# Reshaping a nanobody against a Sel1 repeat protein

The target is a bacterial Sel1 repeat family protein.

Target sequence: MSDIGMDLASGIAAFEAKEFAKALKLLSPLAEQGDPQSQYRMAIMYQNGLGLVKNELLAFKWMRAAADQGLALAQHGLGFMYLNGECAAKDPAQAARWFRLAAQQGLAGSQQTLGMMYEHGLGVGRDEAEARKWYQLARGGN

Starting nanobody, numbered sequentially along the chain: QVQLVESGGGLVQPGRSLRLSCAASGYILDFLNVAWYRQAPGKQRELVASITWFGSTKYADSVKGRFTISRDNGKNTVYLQMNSLKPEDTAVYYCNVRSFDYWGQGTQVTVSS

Backbone model:
């Protein structure tokens, strides 16, 4: 495994162990180099002030970068940023678009969240049939 | 339809512990933001603790150090561990899926004074 691959694995392990100063040191250069797993974790750290000073603009920057690369967890996270107006201006329609991208990749949590949005007419027109379709996918097709 | 079921409430003496559970029927909780609220008689409903879909937690000042919110992905359940209970913790406790006005029916916690 290359030194870059070892740094990523060590950075993720540090993040999971809540050693955020170490995680920042290992993941920040990889995020700058385009690694979407590093970008996603940088976004979480900035959003919550973990190992660094909270910074919503950088949190959005990094979450969007990872989401643009197709990382389903980052698309889900960006969806919540728009849904709640955290790190981005509240925009439920944008939230639905990002949740749909993650849902189309099979992320059950995003499929369920999109179903809930159709059920409530949040960011999309209310549509119970569409909600049921997404709920069924999330539950494995009941 | 999202349905939430709280359990684990009861009558306890001050200083004792309870663990509340919030289970969801027919869907998963681990990609949603979940919170515990409580409402004492004659008071407004107040946030007690929250956990985000990625595991970040927040607590009301009145419960910090005594209460712990956690998630068990294998059981599709969010817990509230309540230690060192005080009479002022007496309330109906509700779980809530944030952003989607989904509430359970609540579970009563009574701490005798």
């Amino acid at each position: 495994m290359s030194d870059i691959g070892m740094d990523l694995a060590s950075g993720i392990a540090a993040f999971e162990a809540k050693e955020f100063a170490k995680a920042l040191k290992l993941l920040s250069p990889l995020a700058e180099q385009g690694d979407p797993q590093s970008q996603y974790r940088m976004a979480i750290m900035y959003q919550n002030g973990l190992g660094l000073v909270k910074n919503e603009l950088l949190a959005f920057k990094w979450m969007r970068a990872a989401a643009d690369q197709g990382l389903a967890l980052a698309q889900h996270g960006l969806g919540f940023m728009y849904l709640n107006g955290e790190c981005a201006a509240k925009d439920p329609a944008q939230a639905a678009r990002w949740f749909r991208l993650a849902a189309q990749q099979g992320l059950a949590g995003s499929q369920q969240t999109l179903g809930m949005m159709y059920e409530h007419g949040l960011g999309v027109g209310r549509d119970e049939a569409e909600a049921r379709k997404w709920y069924q996918l999330a539950r494995g097709g009941n | 339809q999202v349905q939430l079921v709280e359990s684990g409430g009861g009558l306890v003496q001050p200083g004792r512990s309870l663990r509340l559970s919030c289970a969801a029927s027919g869907y998963i909780l681990d990609f949603l933001n979940v919170a515990w609220y409580r409402q004492a008689p004659g008071k407004q409903r107040e946030l007690v603790a929250s956990i985000t879909w990625f595991g970040s937690t927040k607590y009301a000042d009145s419960v910090k150090g005594r209460f712990t919110i956690s998630r068990d992905n294998g059981k599709n359940t969010v817990y509230l561990q309540m230690n060192s209970l005080k009479p002022e913790d007496t309330a109906v406790y509700y779980c809530n899926v944030r952003s989607f006005d989904y509430w359970g029916q609540g579970t009563q916690v009574t701490v005798s004074s």

All structures and binding outcomes here are computed predictions rather than measurements.

## 1. F31Y/F54E

Binding-wise, the F31Y/F54E variant is predicted to be badly impaired. In the starting binder, F31 nestles against target L73, H76, L107 and G109, while F54 rests on target I44 and N48. Adding a hydroxyl and a charge may upset these largely nonpolar contacts, but the candidate cannot be placed reliably enough to tell.

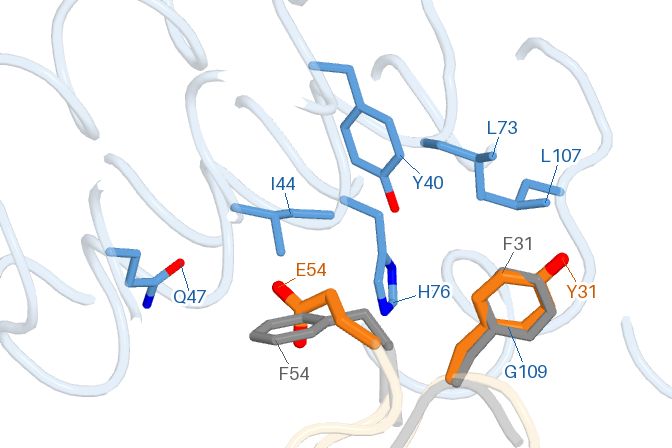
F31Y/F54E laid onto the earlier pose, with old side chains gray, new ones orange, and target residues including I44, L73 and H76 blue. The close-ups each come from a single predicted structure, whose polar contacts are dashed; the text counts only contacts that most of the models share.

## 2. F31M/L32F

If we introduce F31M/L32F, we expect much looser binding. Binder M31 keeps the backbone hydrogen bond to target H76 but loses L73. Binder F32 reaches beyond target M116 to Q112 and T113, while binder G26 loses its backbone hydrogen bond to target R139. The extra bulk may displace the CDR1 loop.

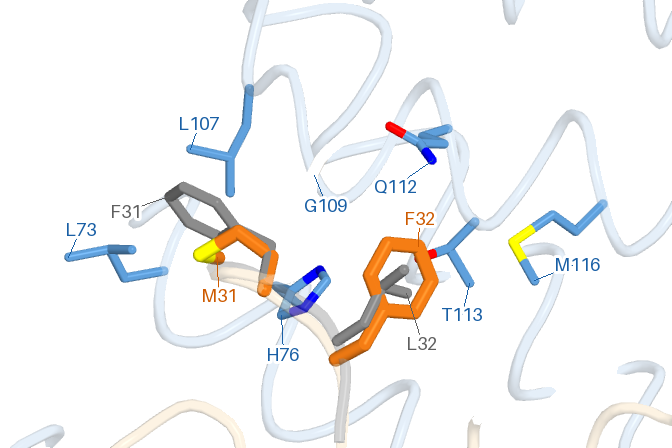
F31M/L32F beside target L73, H76, Q112, T113 and M116.

## 3. I28Y/F100R

I28Y/F100R is predicted to come out far behind the running best. Binder I28 originally touches target A108, and binder F100 sits among target L83, T113, M116, M117 and L122. Burying a charged arginine in that greasy patch is plausibly costly, though with no trustworthy pose, either substitution could be responsible.

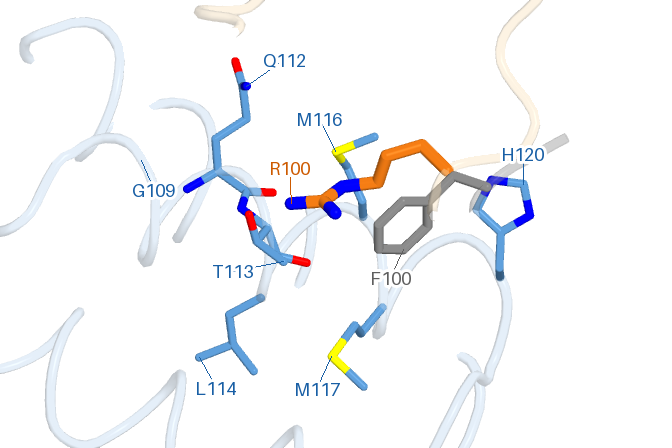
F100R laid onto the earlier pose, near target T113, M116, M117 and H120.

## 4. T52R/R98Q

With T52R/R98Q, the binder is expected to hold the target more avidly. Binder T52 has no lasting contact, whereas the long, positive R52 forms a salt bridge with target E86. Binder position 98 makes no steady contact before or after, so the bridge is the likelier explanation. Both substitutions enter the running best.

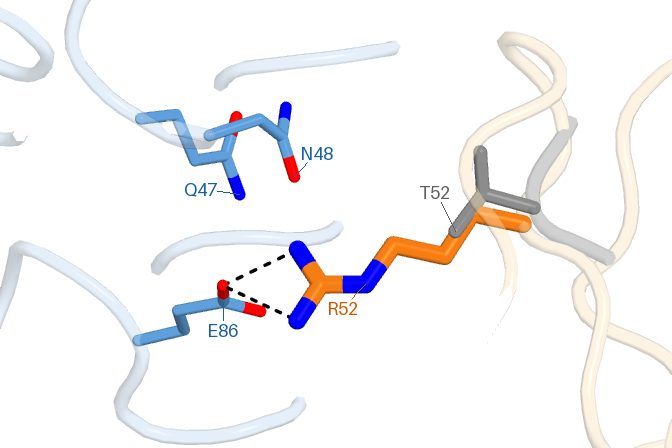
T52R beside target Q47, N48 and E86.

## 5. I28D/W53Y

I28D/W53Y is expected to weaken the complex greatly. Binder D28 hydrogen-bonds through its backbone to target Q112 but lacks isoleucine's packing there. Binder Y53 retains target H76, G77 and F80 while giving up Y40 and L73, and binder F54 slips off target Q47. The combined loss of packing may explain the drop.

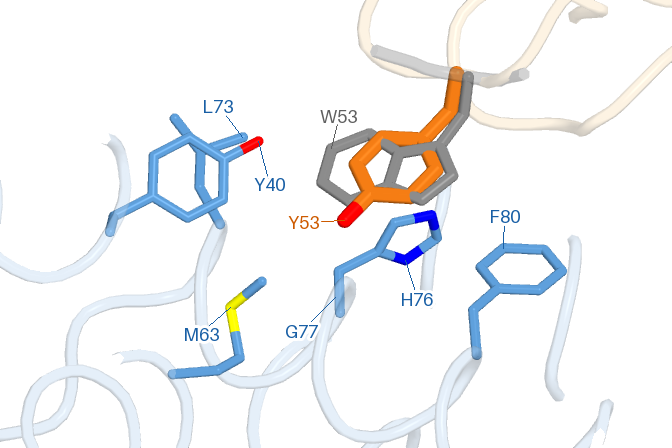
W53Y among target Y40, L73, H76, G77 and F80.

## 6. N33S/Y102N

The N33S/Y102N variant is predicted to bind far less tightly than the running best. Binder Y102 lies against target M116 and H120 and hydrogen-bonds to E119, H120 and Y135. Asparagine, probably too short to span that network, keeps only the H120 packing. Binder S33 also loses asparagine's faint contact with target F80 and N84.

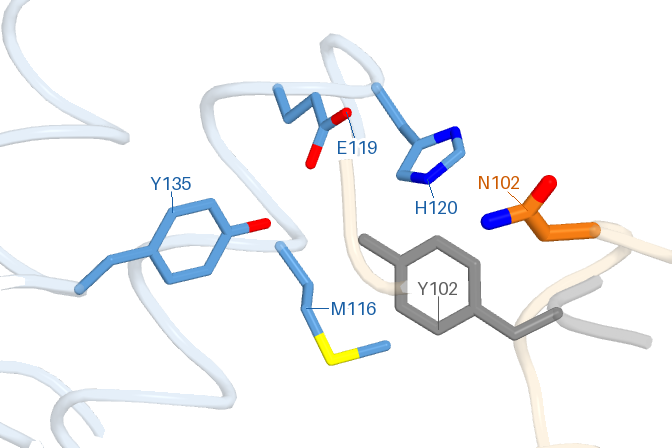
Y102N beside target M116, E119, H120 and Y135.

## 7. L32V/R52T

Modelled binding is impaired for L32V/R52T. Restoring binder T52 removes the salt bridge to target E86, and the shorter binder V32 only grazes target M116, where leucine sits snugly. This fits a useful role for the bridge, though it does not isolate it.

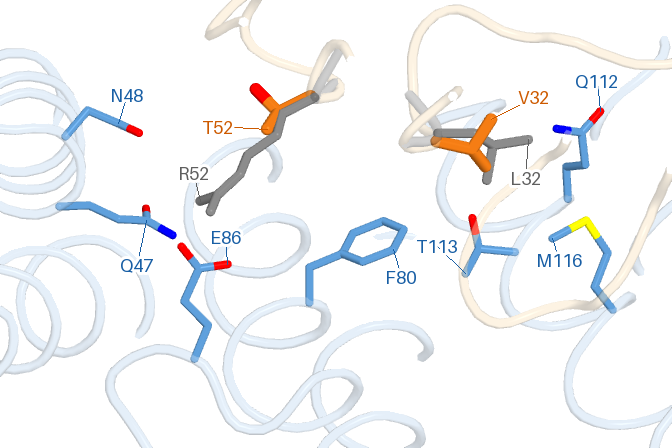
L32V/R52T with target E86, Q112, T113 and M116.

## 8. W53Y/Y102F

If we introduce W53Y/Y102F, the prediction is looser binding. Binder Y53 again lets go of target Y40 and L73. Binder F102 keeps its ring against target M116 and H120, but the hydrogen bonds to E119, H120 and Y135 disappear, suggesting that the missing hydroxyl matters.

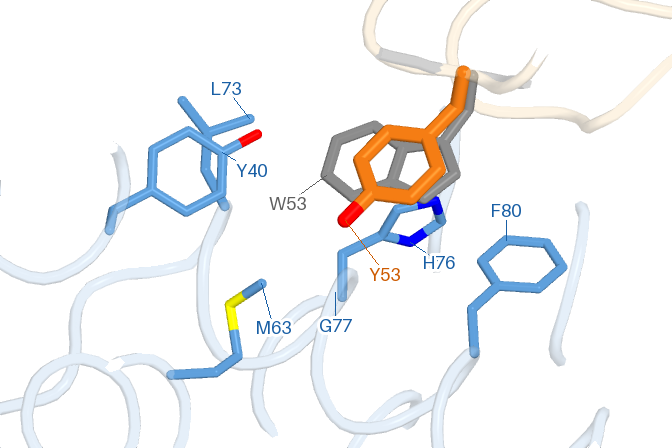
W53Y near target Y40, M63, L73 and F80.

## 9. F31L/W53Y

F31L/W53Y is computed to come out ahead of the running best. Binder L31 preserves phenylalanine's contacts with target L73, H76, L107 and G109, including the backbone hydrogen bond. Binder Y53 shows the same reduced footprint as before, so the contacts do not explain the gain. Both substitutions carry forward, showing that a member of a losing pair can succeed with another partner.

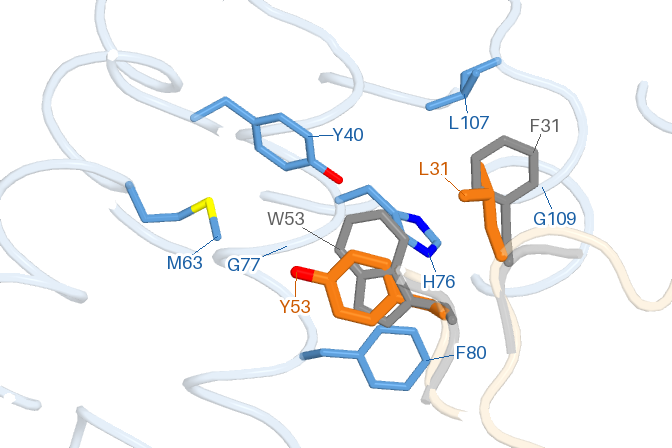
F31L/W53Y among target Y40, H76, F80 and L107.

## 10. F54Y/F100Q

With F54Y/F100Q, the binder is expected to bind far less avidly. Binder Y54 adds hydrogen bonds to target Q47 and N48, but binder Q100 retains only target M116 from the patch that phenylalanine fills. Binder I28 and L32 also lose their holds on target Q112 and M116. The new polar bonds apparently cannot repay so much lost packing.

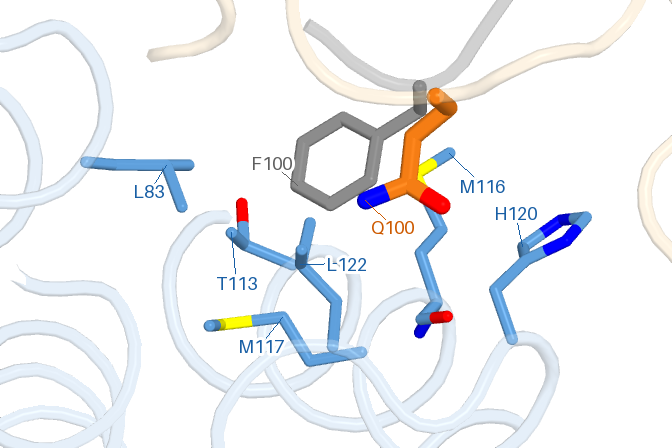
F100Q among target L83, M116, M117 and L122.

## 11. Y27D/I28L

Y27D/I28L is expected to weaken the complex sharply. In the running best, binder Y27 and I28 both lean on target Q112, with a backbone hydrogen bond from I28. Trading the ring for a charge and reshaping its neighbor may unsettle this stretch, but the candidate's placement is too uncertain to say.

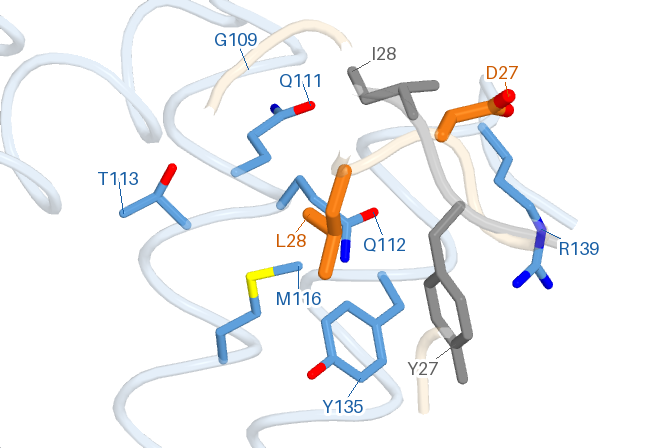
Y27D/I28L laid onto the earlier pose, near target Q112, M116, Y135 and R139.

## 12. F54W/S56F

The F54W/S56F variant is predicted to bind more tightly than the running best. Binder S56 merely brushes target N48, whereas F56 reaches a new patch of target F15, K18, F20 and L50. Binder W54 keeps target I44 but loses Q47 and N48. Elsewhere, binder Y53 picks up target Y40, and binder V97 meets target M116. Covering more nonpolar surface plausibly drives the gain, and both substitutions are kept.

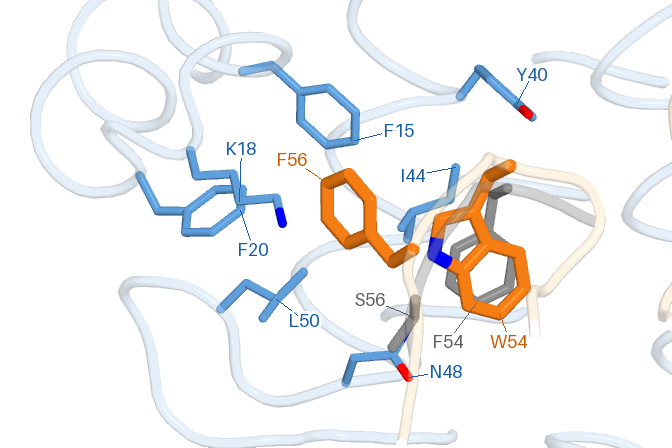
F54W/S56F beside target F15, K18, F20, I44 and L50.

## 13. I28D/S99G

Binding-wise, I28D/S99G is computed to be severely impaired. Binder D28 again keeps only its backbone bond to target Q112. Binder S99 sits against target L83 and hydrogen-bonds to N84, while glycine just skims them and may make CDR3 floppier. Binder L32 and Y102 also come away from target M116.

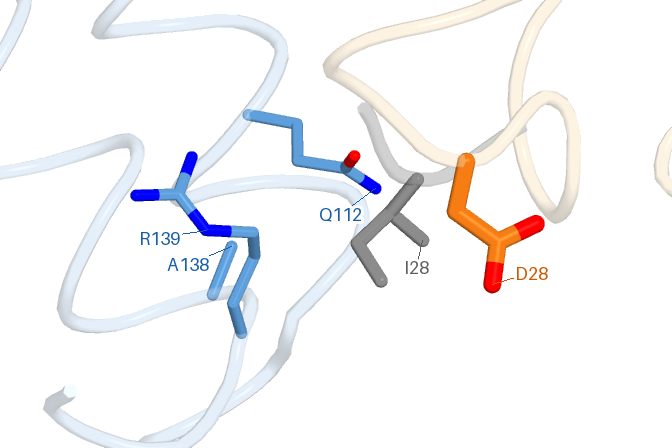
I28D beside target Q112, A138 and R139.

## 14. W54E/S99G

If we introduce W54E/S99G, we expect looser binding. Binder E54 still touches target I44 and adds a hydrogen bond to N48, but binder G99 forfeits serine's bond to target N84. Binder L32 also loses target M116, and binder F56 loses target K18. Those losses seem to outweigh the new bond.

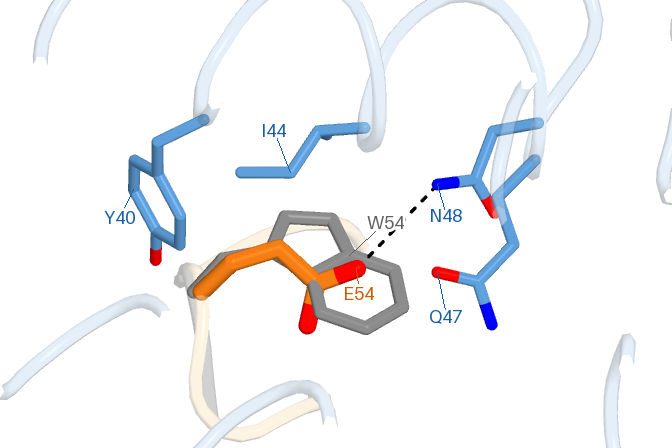
W54E beside target Y40, I44, Q47 and N48.

## 15. I28D/W54S

I28D/W54S is predicted to finish behind the running best. Binder S54 still meets target I44, presumably covering less of it than tryptophan does, and binder D28 loses the packing against target Q112. Binder F56 and V97 also part from target K18 and M116, respectively.

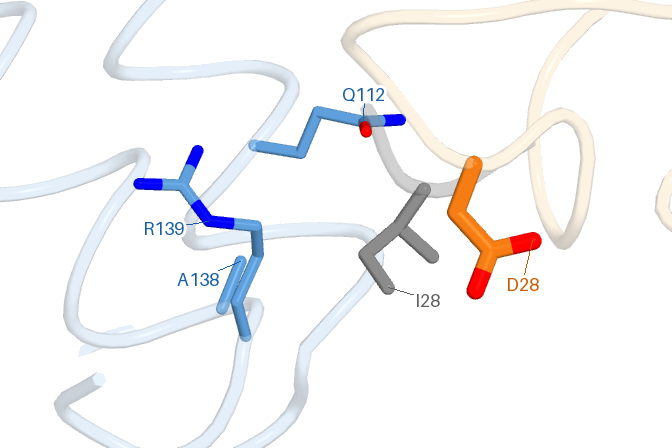
I28D with target Q112, A138 and R139.

## 16. I28D/L29I

With I28D/L29I, the binder is expected to hold the target less avidly. Binder D28 now only skirts target A108 and Q112, without even the backbone hydrogen bond. Binder position 29 has no stable target contact in either form, so aspartate is the likelier cause, although I29 could alter the loop's shape.

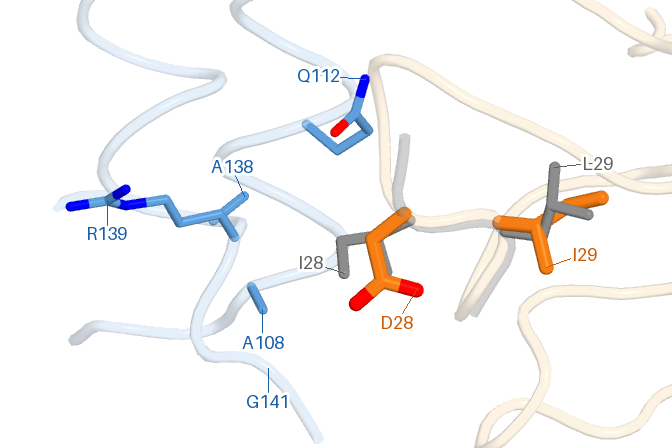
I28D/L29I near target A108, Q112 and R139.

## 17. R52N/W54L

R52N/W54L is expected to weaken the complex. Neutral binder N52 cannot replace the salt bridge to target E86. Binder L54 keeps target I44, but binder F56 trades target F15 for I44 and N48, and binder Y53 loses target Y40. Both the missing charge and the rearranged CDR2 contacts may contribute.

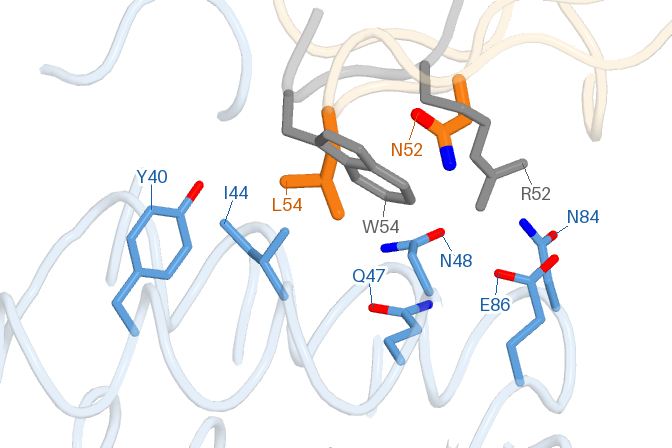
R52N/W54L beside target Y40, I44, N48 and E86.

## The overall best

Candidate 12 is the overall best, carrying F31L/T52R/W53Y/F54W/S56F/R98Q. It is predicted to bind far better than the starting nanobody, with a confidently modelled interface.

Final sequence: QVQLVESGGGLVQPGRSLRLSCAASGYILDLLNVAWYRQAPGKQRELVASIRYWGFTKYADSVKGRFTISRDNGKNTVYLQMNSLKPEDTAVYYCNVQSFDYWGQGTQVTVSS

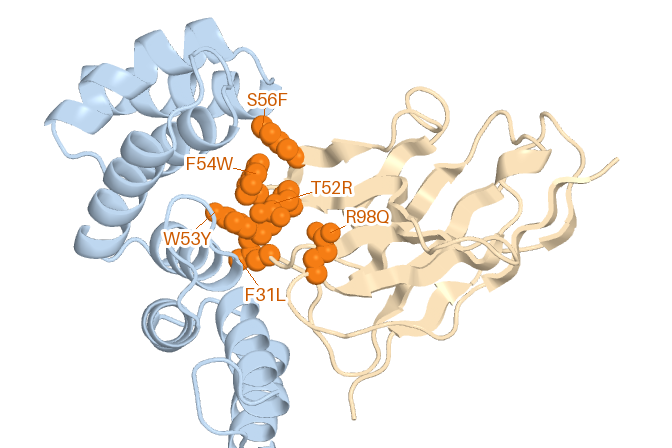
The final complex, with the target pale blue, the binder pale orange, and side chains that differ from the start as orange spheres.

## What this target wants from a binder

The predictions favor broad nonpolar contact supported by well-placed polar bonds. Because the substitutions come in pairs, each position's preference is an inference.

In the binder's CDR3, they favor a hydrophobic ring at 100 for the target patch around L83, M116 and M117. Binder Y102 supplies a ring and a hydroxyl near target E119, H120 and Y135, and binder S99 a small hydrogen-bonding side chain for target N84.

In CDR2, they favor a long, positive side chain at 52 facing target E86, aromatics at 53 and 54 against target F80 and I44, and a ring at 56 reaching target F15, F20 and L50. In CDR1, they favor binder Y27 and I28 against target Q112, with leucines at 31 and 32 fitting target L73 and M116.

The predictions argue against charged or polar residues at binder position 100, aspartate at 28, glycine at 99, and removing either the charge at 52 or the hydroxyl at 102. They also discourage trading established packing for an extra hydrogen bond.